# Side-chain replacements in a minibinder against a helix-turn-helix regulator

The target is a helix-turn-helix transcriptional regulator from Hyphomicrobiales, or possibly one domain of it: MTPFGERVRQLRRERGLLLKDMAAHLGVSSAYLSALERGERGKPTWALIQGVLQYFNIIWDEADALARLADISDPRVRIDTAGTDPRATLLANRLAREIKALSEADLEKILAILDNAQEKGRRGPDSGAAAQEADRESSPRP

The starting design is a minibinder of 71 residues: SLLQYKGLSKEEMFERSLINFINHMAYPTITFGKMVREGKAGEQEIADFIMVLEKFYEYYMEDREEIAALQ

Predicted starting complex, target first:
């Protein structure tokens, strides 16, 4: 199941909506929508995302959140590690071979590591001289 | 469905449906405008945008028909 597919299924079930009715509304087959919710389809198109947002009456910040979730919901991801740390290449190749055997608990731990690394990157190391170099991203709030 | 209008008068339902339609049109318009400014809107993307607008208008008209049919 993809993050987008899981969220769409959750939204539909919370509202007591049937998959067939939603599929009819969106102009897609029940089979396609079922596969999308299960994460067996590729990244949803921009047009499909707009239809889903309209169907659930989701706009503005929540719509942006769902659209961003779709961006990370391609079940067939290519990871280009050319020109990066050799450990990134090792990690990507091991993950590609081993991801289906990882437990839910291990997946959550890996995601927590990534979340923590993103948090450190957003704050930046508080080191004097390096922090003084003009970074184009120096304006974002925490 | 009309559950989102529970407790409203028929006239309030018509007003709310129009406001919802305006809001639903605004979001894809803004995001498509960003696509245009970034040079990512070719003929296919324009066609997709028009299709979305037409579909949302159809949804709005269906909603109005359902409201009009209420006792």
């Amino acid at each position: 199941m993809t993050p987008f597919g899981e969220r769409v299924r959750q939204l539909r079930r919370e509202r007591g909506l049937l998959l067939k009715d939603m599929a009819a509304h969106l102009g897609v087959s029940s089979a396609y929508l079922s596969a999308l919710e299960r994460g067996e389809r590729g990244k949803p198109t921009w047009a499909l995302i707009q239809g889903v947002l309209q169907y659930f009456n989701i706009i503005w910040d929540e719509a942006d959140a769902l659209a961003r979730l779709a961006d990370i919901s391609d079940p067939r991801v290519r990871i280009d590690t050319a020109g990066t740390d050799p450990r990134a290449t090792l990690l990507a190749n091991r993950l590609a071979r081993e991801i289906k055997a990882l437990s839910e608990a291990d997946l959550e731990k890996i995601l927590a590591i990534l979340d923590n690394a993103q948090e450190k990157g957003r704050r930046g190391p508080d080191s004097g001289a390096a922090a003084q170099e003009a970074d184009r991203e120096s304006s974002p709030r925490p | 469905s009309l559950l989102q209008y529970k407790g409203l008068s028929k006239e309030e339902m018509f007003e709310r449906s129009l406001i919802n339609f305006i809001n639903h049109m605004a979001y894809p318009t803004i995001t498509f405008g960003k696509m245009v400014r970034e040079g990512k809107a070719g003929e296919q993307e324009i066609a997709d945008f028009i299709m979305v607008l037409e579909k949302f208008y159809e949804y709005y008209m269906e909603d109005r028909e359902e409201i009009a049919a209420l006792q």

The site on the target comprises a helical stretch from Trp46 to Gln54, a loop from Asn57 to Trp60, and nearby helical residues including His25, Ala63 and Asp64. In the starting design, the binder's first helix runs from the target loop to Trp46, while its second helix lies against target Trp46, Ala47, Gln50, Gly51 and Gln54 and reaches His25. All structures and binding effects described here are inferred by computation, not observed in experiments.

Trial 1. Tyr5Arg, in a binder loop, leaves the modelled interaction about as strong as that of the starting design. Neither the aromatic ring nor the positively charged arginine keeps a lasting contact with the target, which probably explains the tolerance. Binder His24 picks up a contact with target Ile59, to no evident benefit, and the starting design remains the running best.

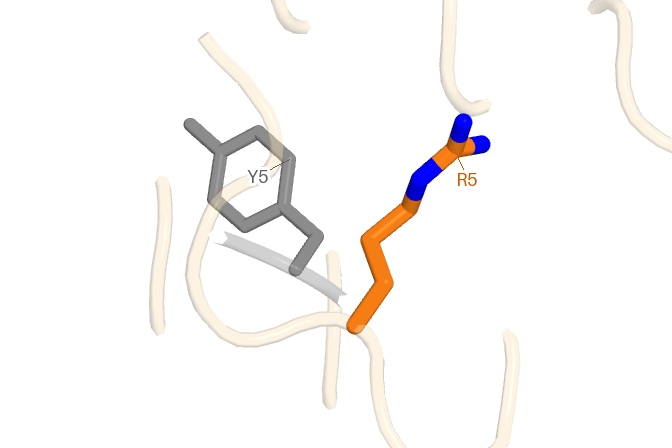
Binder Tyr5Arg, with the old side chain in gray and the new one in orange; target residues, blue in close-ups, are too distant to be drawn here. These views use one predicted model apiece and draw its polar contacts as dashes; the text counts only contacts that most of the models share.

Trial 2. With Val52Gln in the second helix, the modelled interaction gets weaker. Valine nestles against target Trp46, Ala47 and Gln50, whereas the glutamine variant cannot be placed reliably on the target. A longer, polar side chain may be a poor match for a spot that accommodates a compact hydrophobic one. Valine is retained.

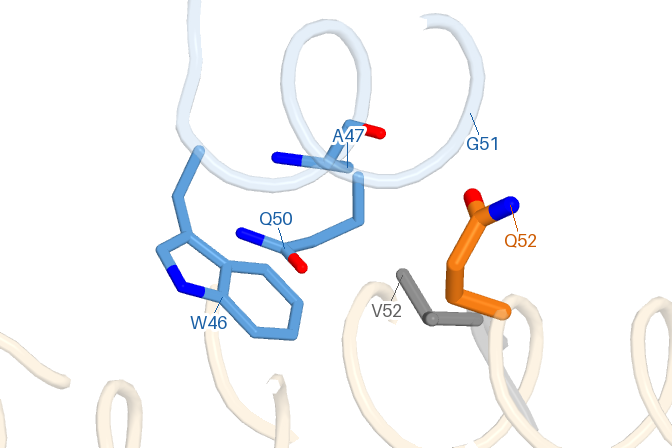
Binder Val52Gln beside target Trp46, Ala47, Gln50 and Gly51.

Trial 3. Ile30Leu, in the first helix, makes no appreciable difference to the modelled interaction. Both isomers rest against target Trp60, suggesting that this hydrophobic contact tolerates either branching pattern. The replacement is not carried forward.

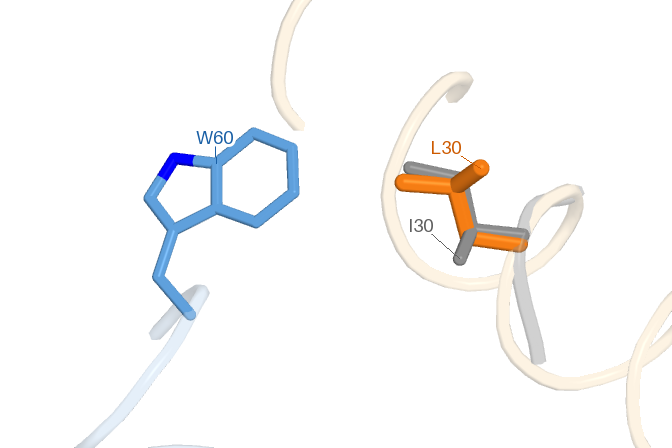
Binder Ile30Leu next to target Trp60.

Trial 4. Asn23Met, His24Tyr, Val52Met and Phe56Ser together make the modelled interaction far weaker. In the running best, binder Asn23 touches target Ile59, binder His24 hydrogen-bonds to target Asn57, and binder Val52 and Phe56 cover the target helix between Trp46 and Gln54. The variant has no dependable binding geometry and is dropped. Exchanging a broad phenyl ring for serine plausibly costs packing, but no single replacement can be blamed.

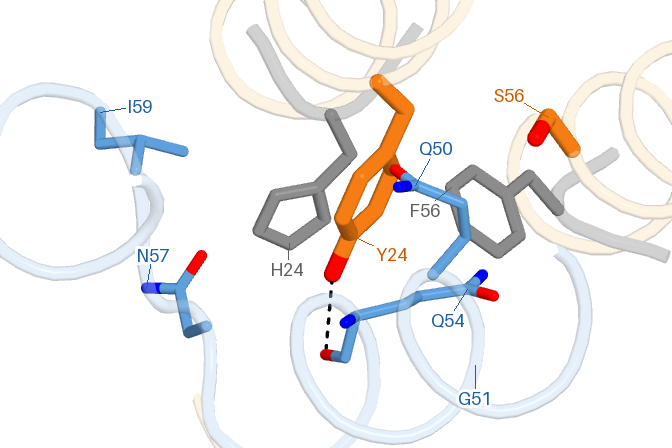
Binder His24Tyr and Phe56Ser with target Gln50, Gly51, Gln54, Asn57 and Ile59.

Trial 5. Asn23Ile, Pro28Lys, Phe32Val and Val52Met are combined, and the modelled interaction weakens sharply. Binder Pro28, Phe32 and Val52 all contact target Trp46 beforehand, while binder Asn23 meets Ile59. The variant's placement is too uncertain for new contacts to be read. Reshaping so much of the surface around the tryptophan, and adding a charge there, may disrupt the fit. None of these replacements is kept.

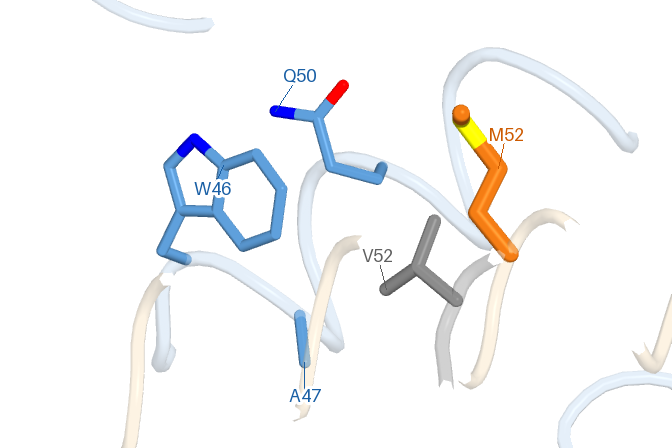
Binder Val52Met near target Trp46, Ala47 and Gln50, with the variant laid onto the earlier design's pose.

Trial 6. After Tyr59Asn in the second helix, the modelled interaction is essentially unchanged. Tyrosine lies against target His25 and Gln54 and hydrogen-bonds to the His25 backbone. Asparagine gives up those contacts and hydrogen-bonds to Gln54 instead, which may compensate for the missing ring. The running best keeps its tyrosine.

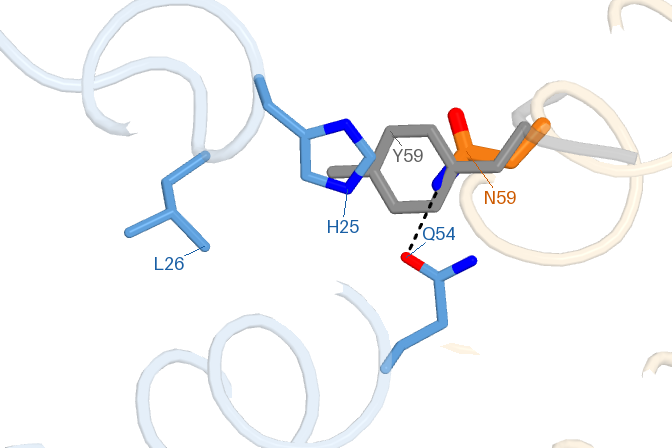
Binder Tyr59Asn with target His25, Leu26 and Gln54.

Trial 7. Pro28Ser, in the first helix, makes the modelled interaction far stronger. Serine preserves the packing against target Trp46 and Gln50 and adds a hydrogen bond to Gln50. Nearby, binder His24 gains contact with target Ile59, and binder Ala26 eases away from target Trp60. Proline lacks the backbone amide hydrogen that a regular helix uses, so its removal may let this helix sit better on the target, although this trial alone cannot separate that effect from the new bond. The variant becomes the running best.

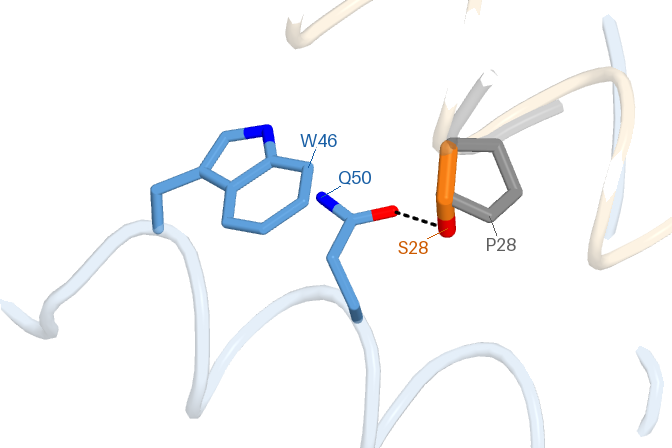
Binder Pro28Ser beside target Trp46 and Gln50.

Trial 8. With Asn20Asp, also in the first helix, the modelled interaction gets stronger. Asparagine only grazes target Asn57, whereas aspartate forms a hydrogen bond with it, and binder Gln4 comes into contact with the same residue. The charged carboxylate is a good acceptor for an amide donor, which probably helps to secure the target loop. Asp20 joins Ser28 in the running best.

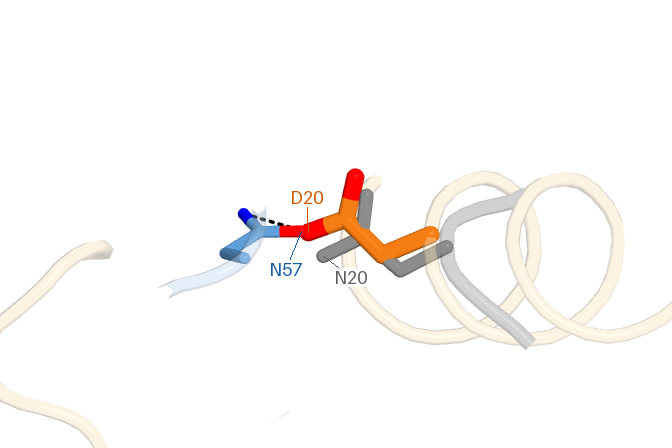
Binder Asn20Asp next to target Asn57.

Trial 9. Ser28Ala leaves the modelled interaction at about the same strength. Alanine still fits against target Trp46 and Gln50 but has no hydroxyl to bond with Gln50. That bond therefore seems dispensable, and the large gain in trial 7 more likely comes from exchanging proline for a small residue compatible with the helix. Serine stays in the running best.

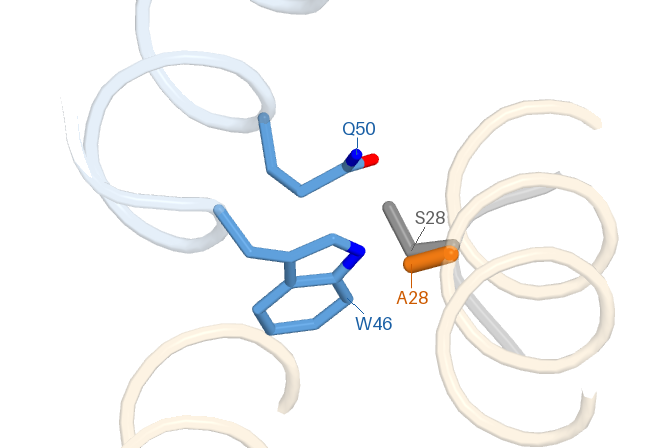
Binder Ser28Ala beside target Trp46 and Gln50.

Trial 10. Met35Tyr, in the first helix, weakens the modelled interaction. Both side chains reach target Trp46, but with tyrosine present, binder Asp48 loses its contact with target Ala47. The rigid ring may fit less readily than flexible methionine and disturb the neighbouring packing. Methionine is retained.

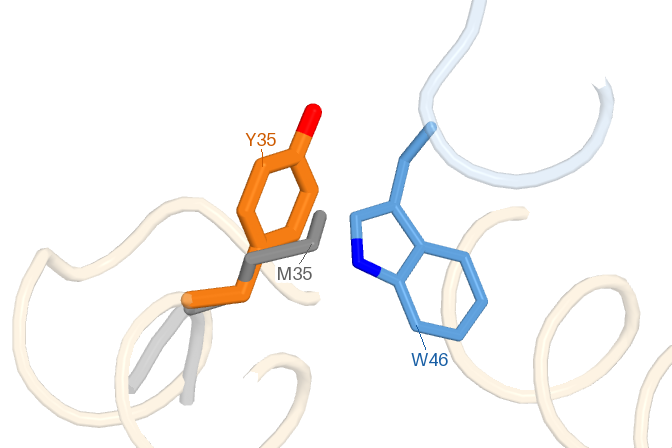
Binder Met35Tyr next to target Trp46.

Trial 11. With Arg37Leu, the modelled interaction holds about level. Although this position belongs to the first helix, neither residue engages the target consistently, so the loss of the positive charge appears to matter little. The running best is unchanged.

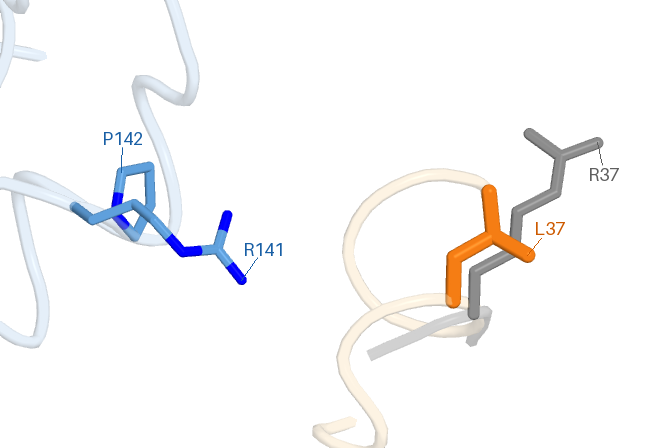
Binder Arg37Leu with target Arg141 and Pro142.

Trial 12. His24Asn, in the first helix, gives a weaker modelled interaction. Histidine contacts target Gln54, Asn57 and Ile59 and hydrogen-bonds to Asn57, while asparagine keeps only the Gln54 contact. Binder Gln4 also parts from target Asn57, and binder Asn23 from target Trp60. Asparagine can form hydrogen bonds, but it seems too small to bridge the target's helix and loop. The replacement is discarded.

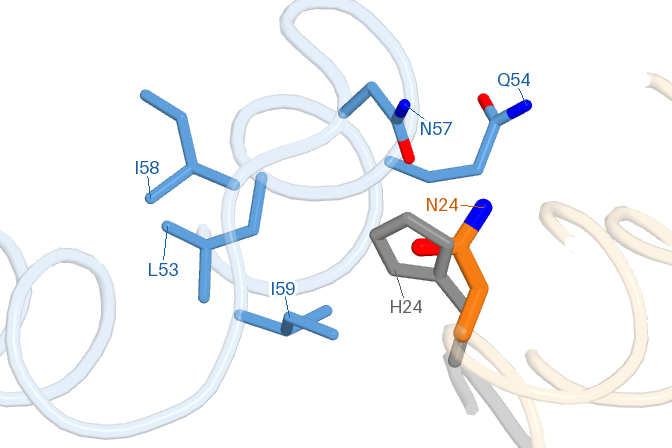
Binder His24Asn with target Leu53, Gln54, Asn57, Ile58 and Ile59.

Trial 13. When Tyr27His, Phe32Tyr, Asp48Gln and Val52Lys are made together, the modelled interaction becomes much weaker. In the running best, binder Tyr27 sits among target Leu53, Trp60, Ala63 and Asp64 and hydrogen-bonds to Asp64. Binder Phe32, Asp48 and Val52 cover the region around target Trp46 and Ala47. No trustworthy arrangement emerges for the variant, which is set aside. Shortening residue 27 or forcing a charge into the valine's position could each be costly, but their effects are not separated.

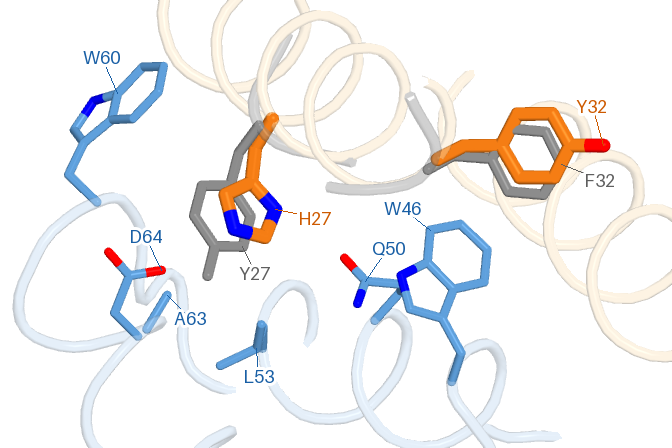
Binder Tyr27His and Phe32Tyr with target Trp46, Gln50, Leu53, Trp60, Ala63 and Asp64, the variant being laid onto the earlier design's pose.

Trial 14. The combination of Asn23Val, Thr31Leu, Arg37Leu and Asp48Tyr greatly weakens the modelled interaction. Beforehand, binder Asn23 touches target Ile59 and Trp60, binder Thr31 hydrogen-bonds to target Trp46, and binder Asp48 meets target Ala47. The new contacts cannot be assigned with confidence, although a leucine side chain cannot reproduce threonine's bond. Since Arg37Leu alone is neutral, the cause probably lies among the other replacements. The running best stands.

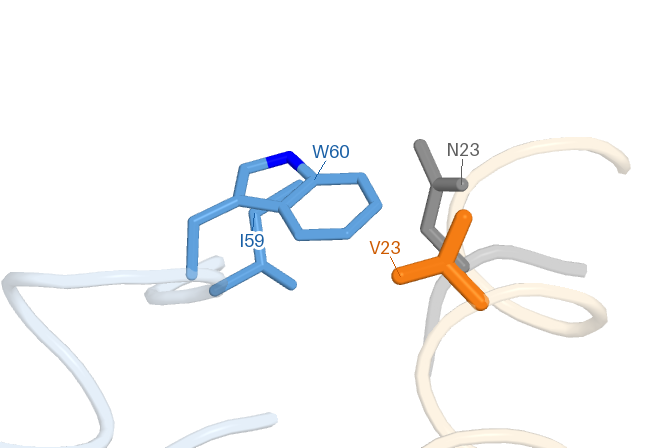
Binder Asn23Val beside target Ile59 and Trp60.

Trial 15. Following Ala26Gly in the first helix, the modelled interaction gets weaker. Alanine only brushes target Trp60, and glycine has no persistent contact at all. So small a change in contact hardly explains the result, and the greater backbone flexibility of glycine may instead destabilize the helix. Glycine is not adopted.

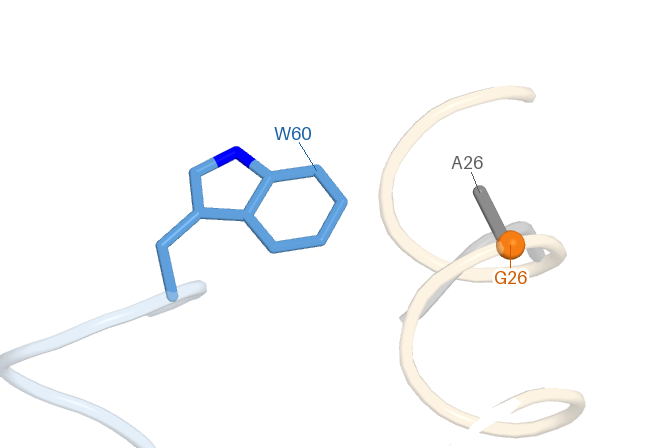
Binder Ala26Gly next to target Trp60.

Trial 16. Tyr27Leu, in the first helix, results in a weaker modelled interaction. Leucine still contacts target Trp60 and Ala63 and adds Ile59, but it loses Leu53 and Asp64, including the hydrogen bonds to the side chain and backbone of Asp64. Hydrophobic packing alone apparently cannot substitute for tyrosine's long ring and polar tip. Tyrosine stays.

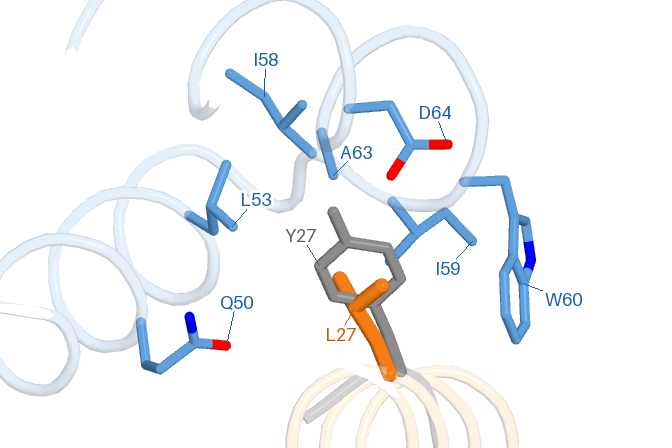
Binder Tyr27Leu among target residues including Leu53, Ile59, Trp60, Ala63 and Asp64.

Trial 17. His24Arg, Ala26Val, Phe32Met and Phe56Tyr together make the modelled interaction stronger. Binder Arg24 keeps contact with target Gln54 and Ile59, and hydrogen-bonds to the backbone of Ile58 in place of Asn57. Binder Val26 packs against target Trp60, which alanine hardly reaches. Binder Met32 maintains the contact with target Trp46, and binder Tyr56 keeps target Gln54 but loses Gln50. Elsewhere, binder Tyr27 gains target Ile59 as binder Asn23 loses it, binder Tyr59 gains a hydrogen bond to target His25, and binder Gln4 and Asp20 lose their respective packing and bonding to target Asn57. Arginine's reach and valine's added hydrophobic surface may outweigh the losses, but no replacement can be credited individually. All four enter the running best.

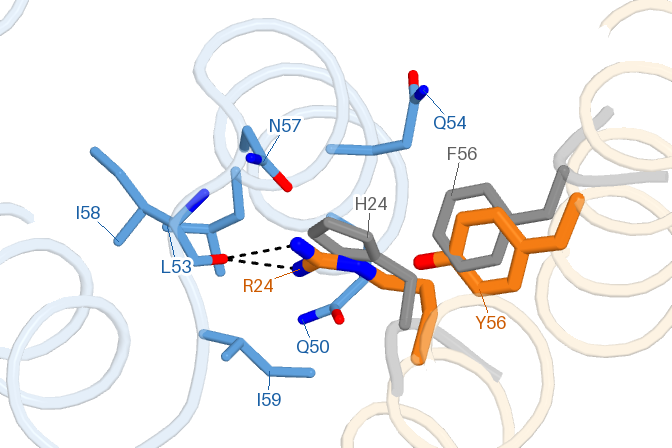
Binder His24Arg and Phe56Tyr with target Gln50, Leu53, Gln54, Asn57, Ile58 and Ile59.

Trial 18. With Tyr27Ile, Met32Ile, Phe49Tyr and Tyr56Ile, the modelled interaction gets far weaker. In the running best, binder Tyr27 bonds to target Asp64, binder Met32 and Phe49 lie against target Trp46, and binder Tyr56 meets target Gln54. The variant settles into no reliable position and is rejected. Losing Tyr27 is a plausible contributor, given trial 16, and several β-branched isoleucines may fit these helical positions poorly, but neither effect is isolated.

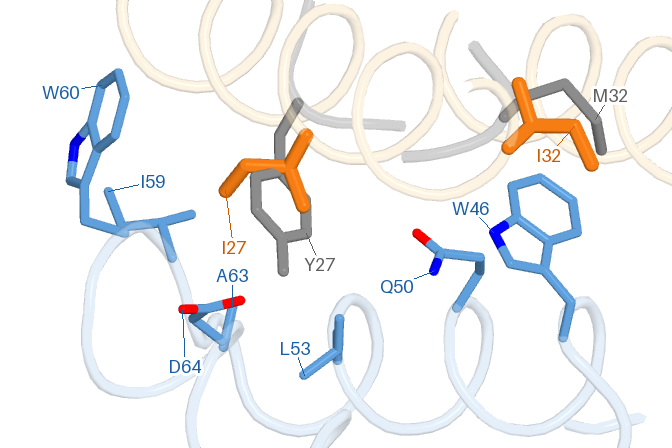
Binder Tyr27Ile and Met32Ile with target residues including Trp46, Ile59, Trp60, Ala63 and Asp64.

The best design overall comes from trial 17 and carries Asn20Asp, His24Arg, Ala26Val, Pro28Ser, Phe32Met and Phe56Tyr. Its modelled interaction is far stronger than that of the starting design, and its interface is predicted with confidence.

Its sequence is: SLLQYKGLSKEEMFERSLIDFINRMVYSTITMGKMVREGKAGEQEIADFIMVLEKYYEYYMEDREEIAALQ

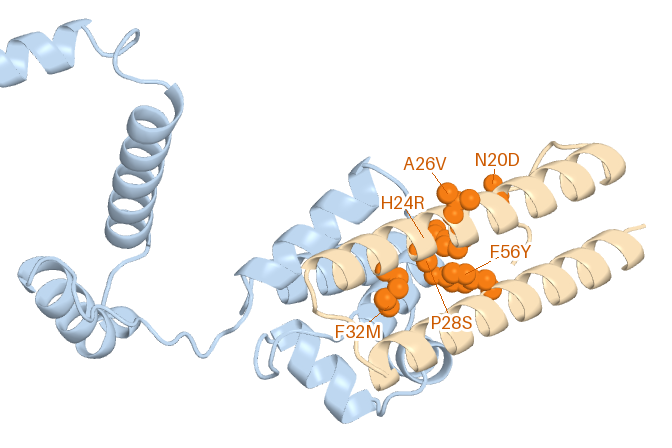
The whole final complex, with the target in pale blue, the binder in pale orange and the side chains that differ from the start as orange spheres.

The predictions favor a binder that engages both target tryptophans, Trp46 and Trp60, from a regular first helix. Binder position 28 is best served by a small residue, with serine and alanine about equal and proline far poorer. Around target Trp46, the favored arrangement has hydrophobic side chains at binder positions 32, 35, 49 and 52 and a hydrogen-bonding threonine at 31. Single replacements support methionine over tyrosine at 35 and valine over glutamine at 52, while the roles of the others rest on contacts and combined replacements.

Near target Trp60, the predictions favor tyrosine at binder position 27, where it combines packing with hydrogen bonding to target Asp64. Binder position 24 suits a polar residue large enough to reach the target loop, such as histidine or arginine, and position 26 suits alanine or valine, with arginine and valine supported only in combination. Aspartate is preferred to asparagine at binder position 20, although its bond to target Asn57 does not persist in the final design. Binder positions 5, 30, 37 and 59 tolerate the replacements tried. The predictions argue against proline or glycine in the contacting stretch of the first helix, against shortening binder residues 24 and 27, and against larger, more polar replacements at binder positions 35 and 52 beside target Trp46.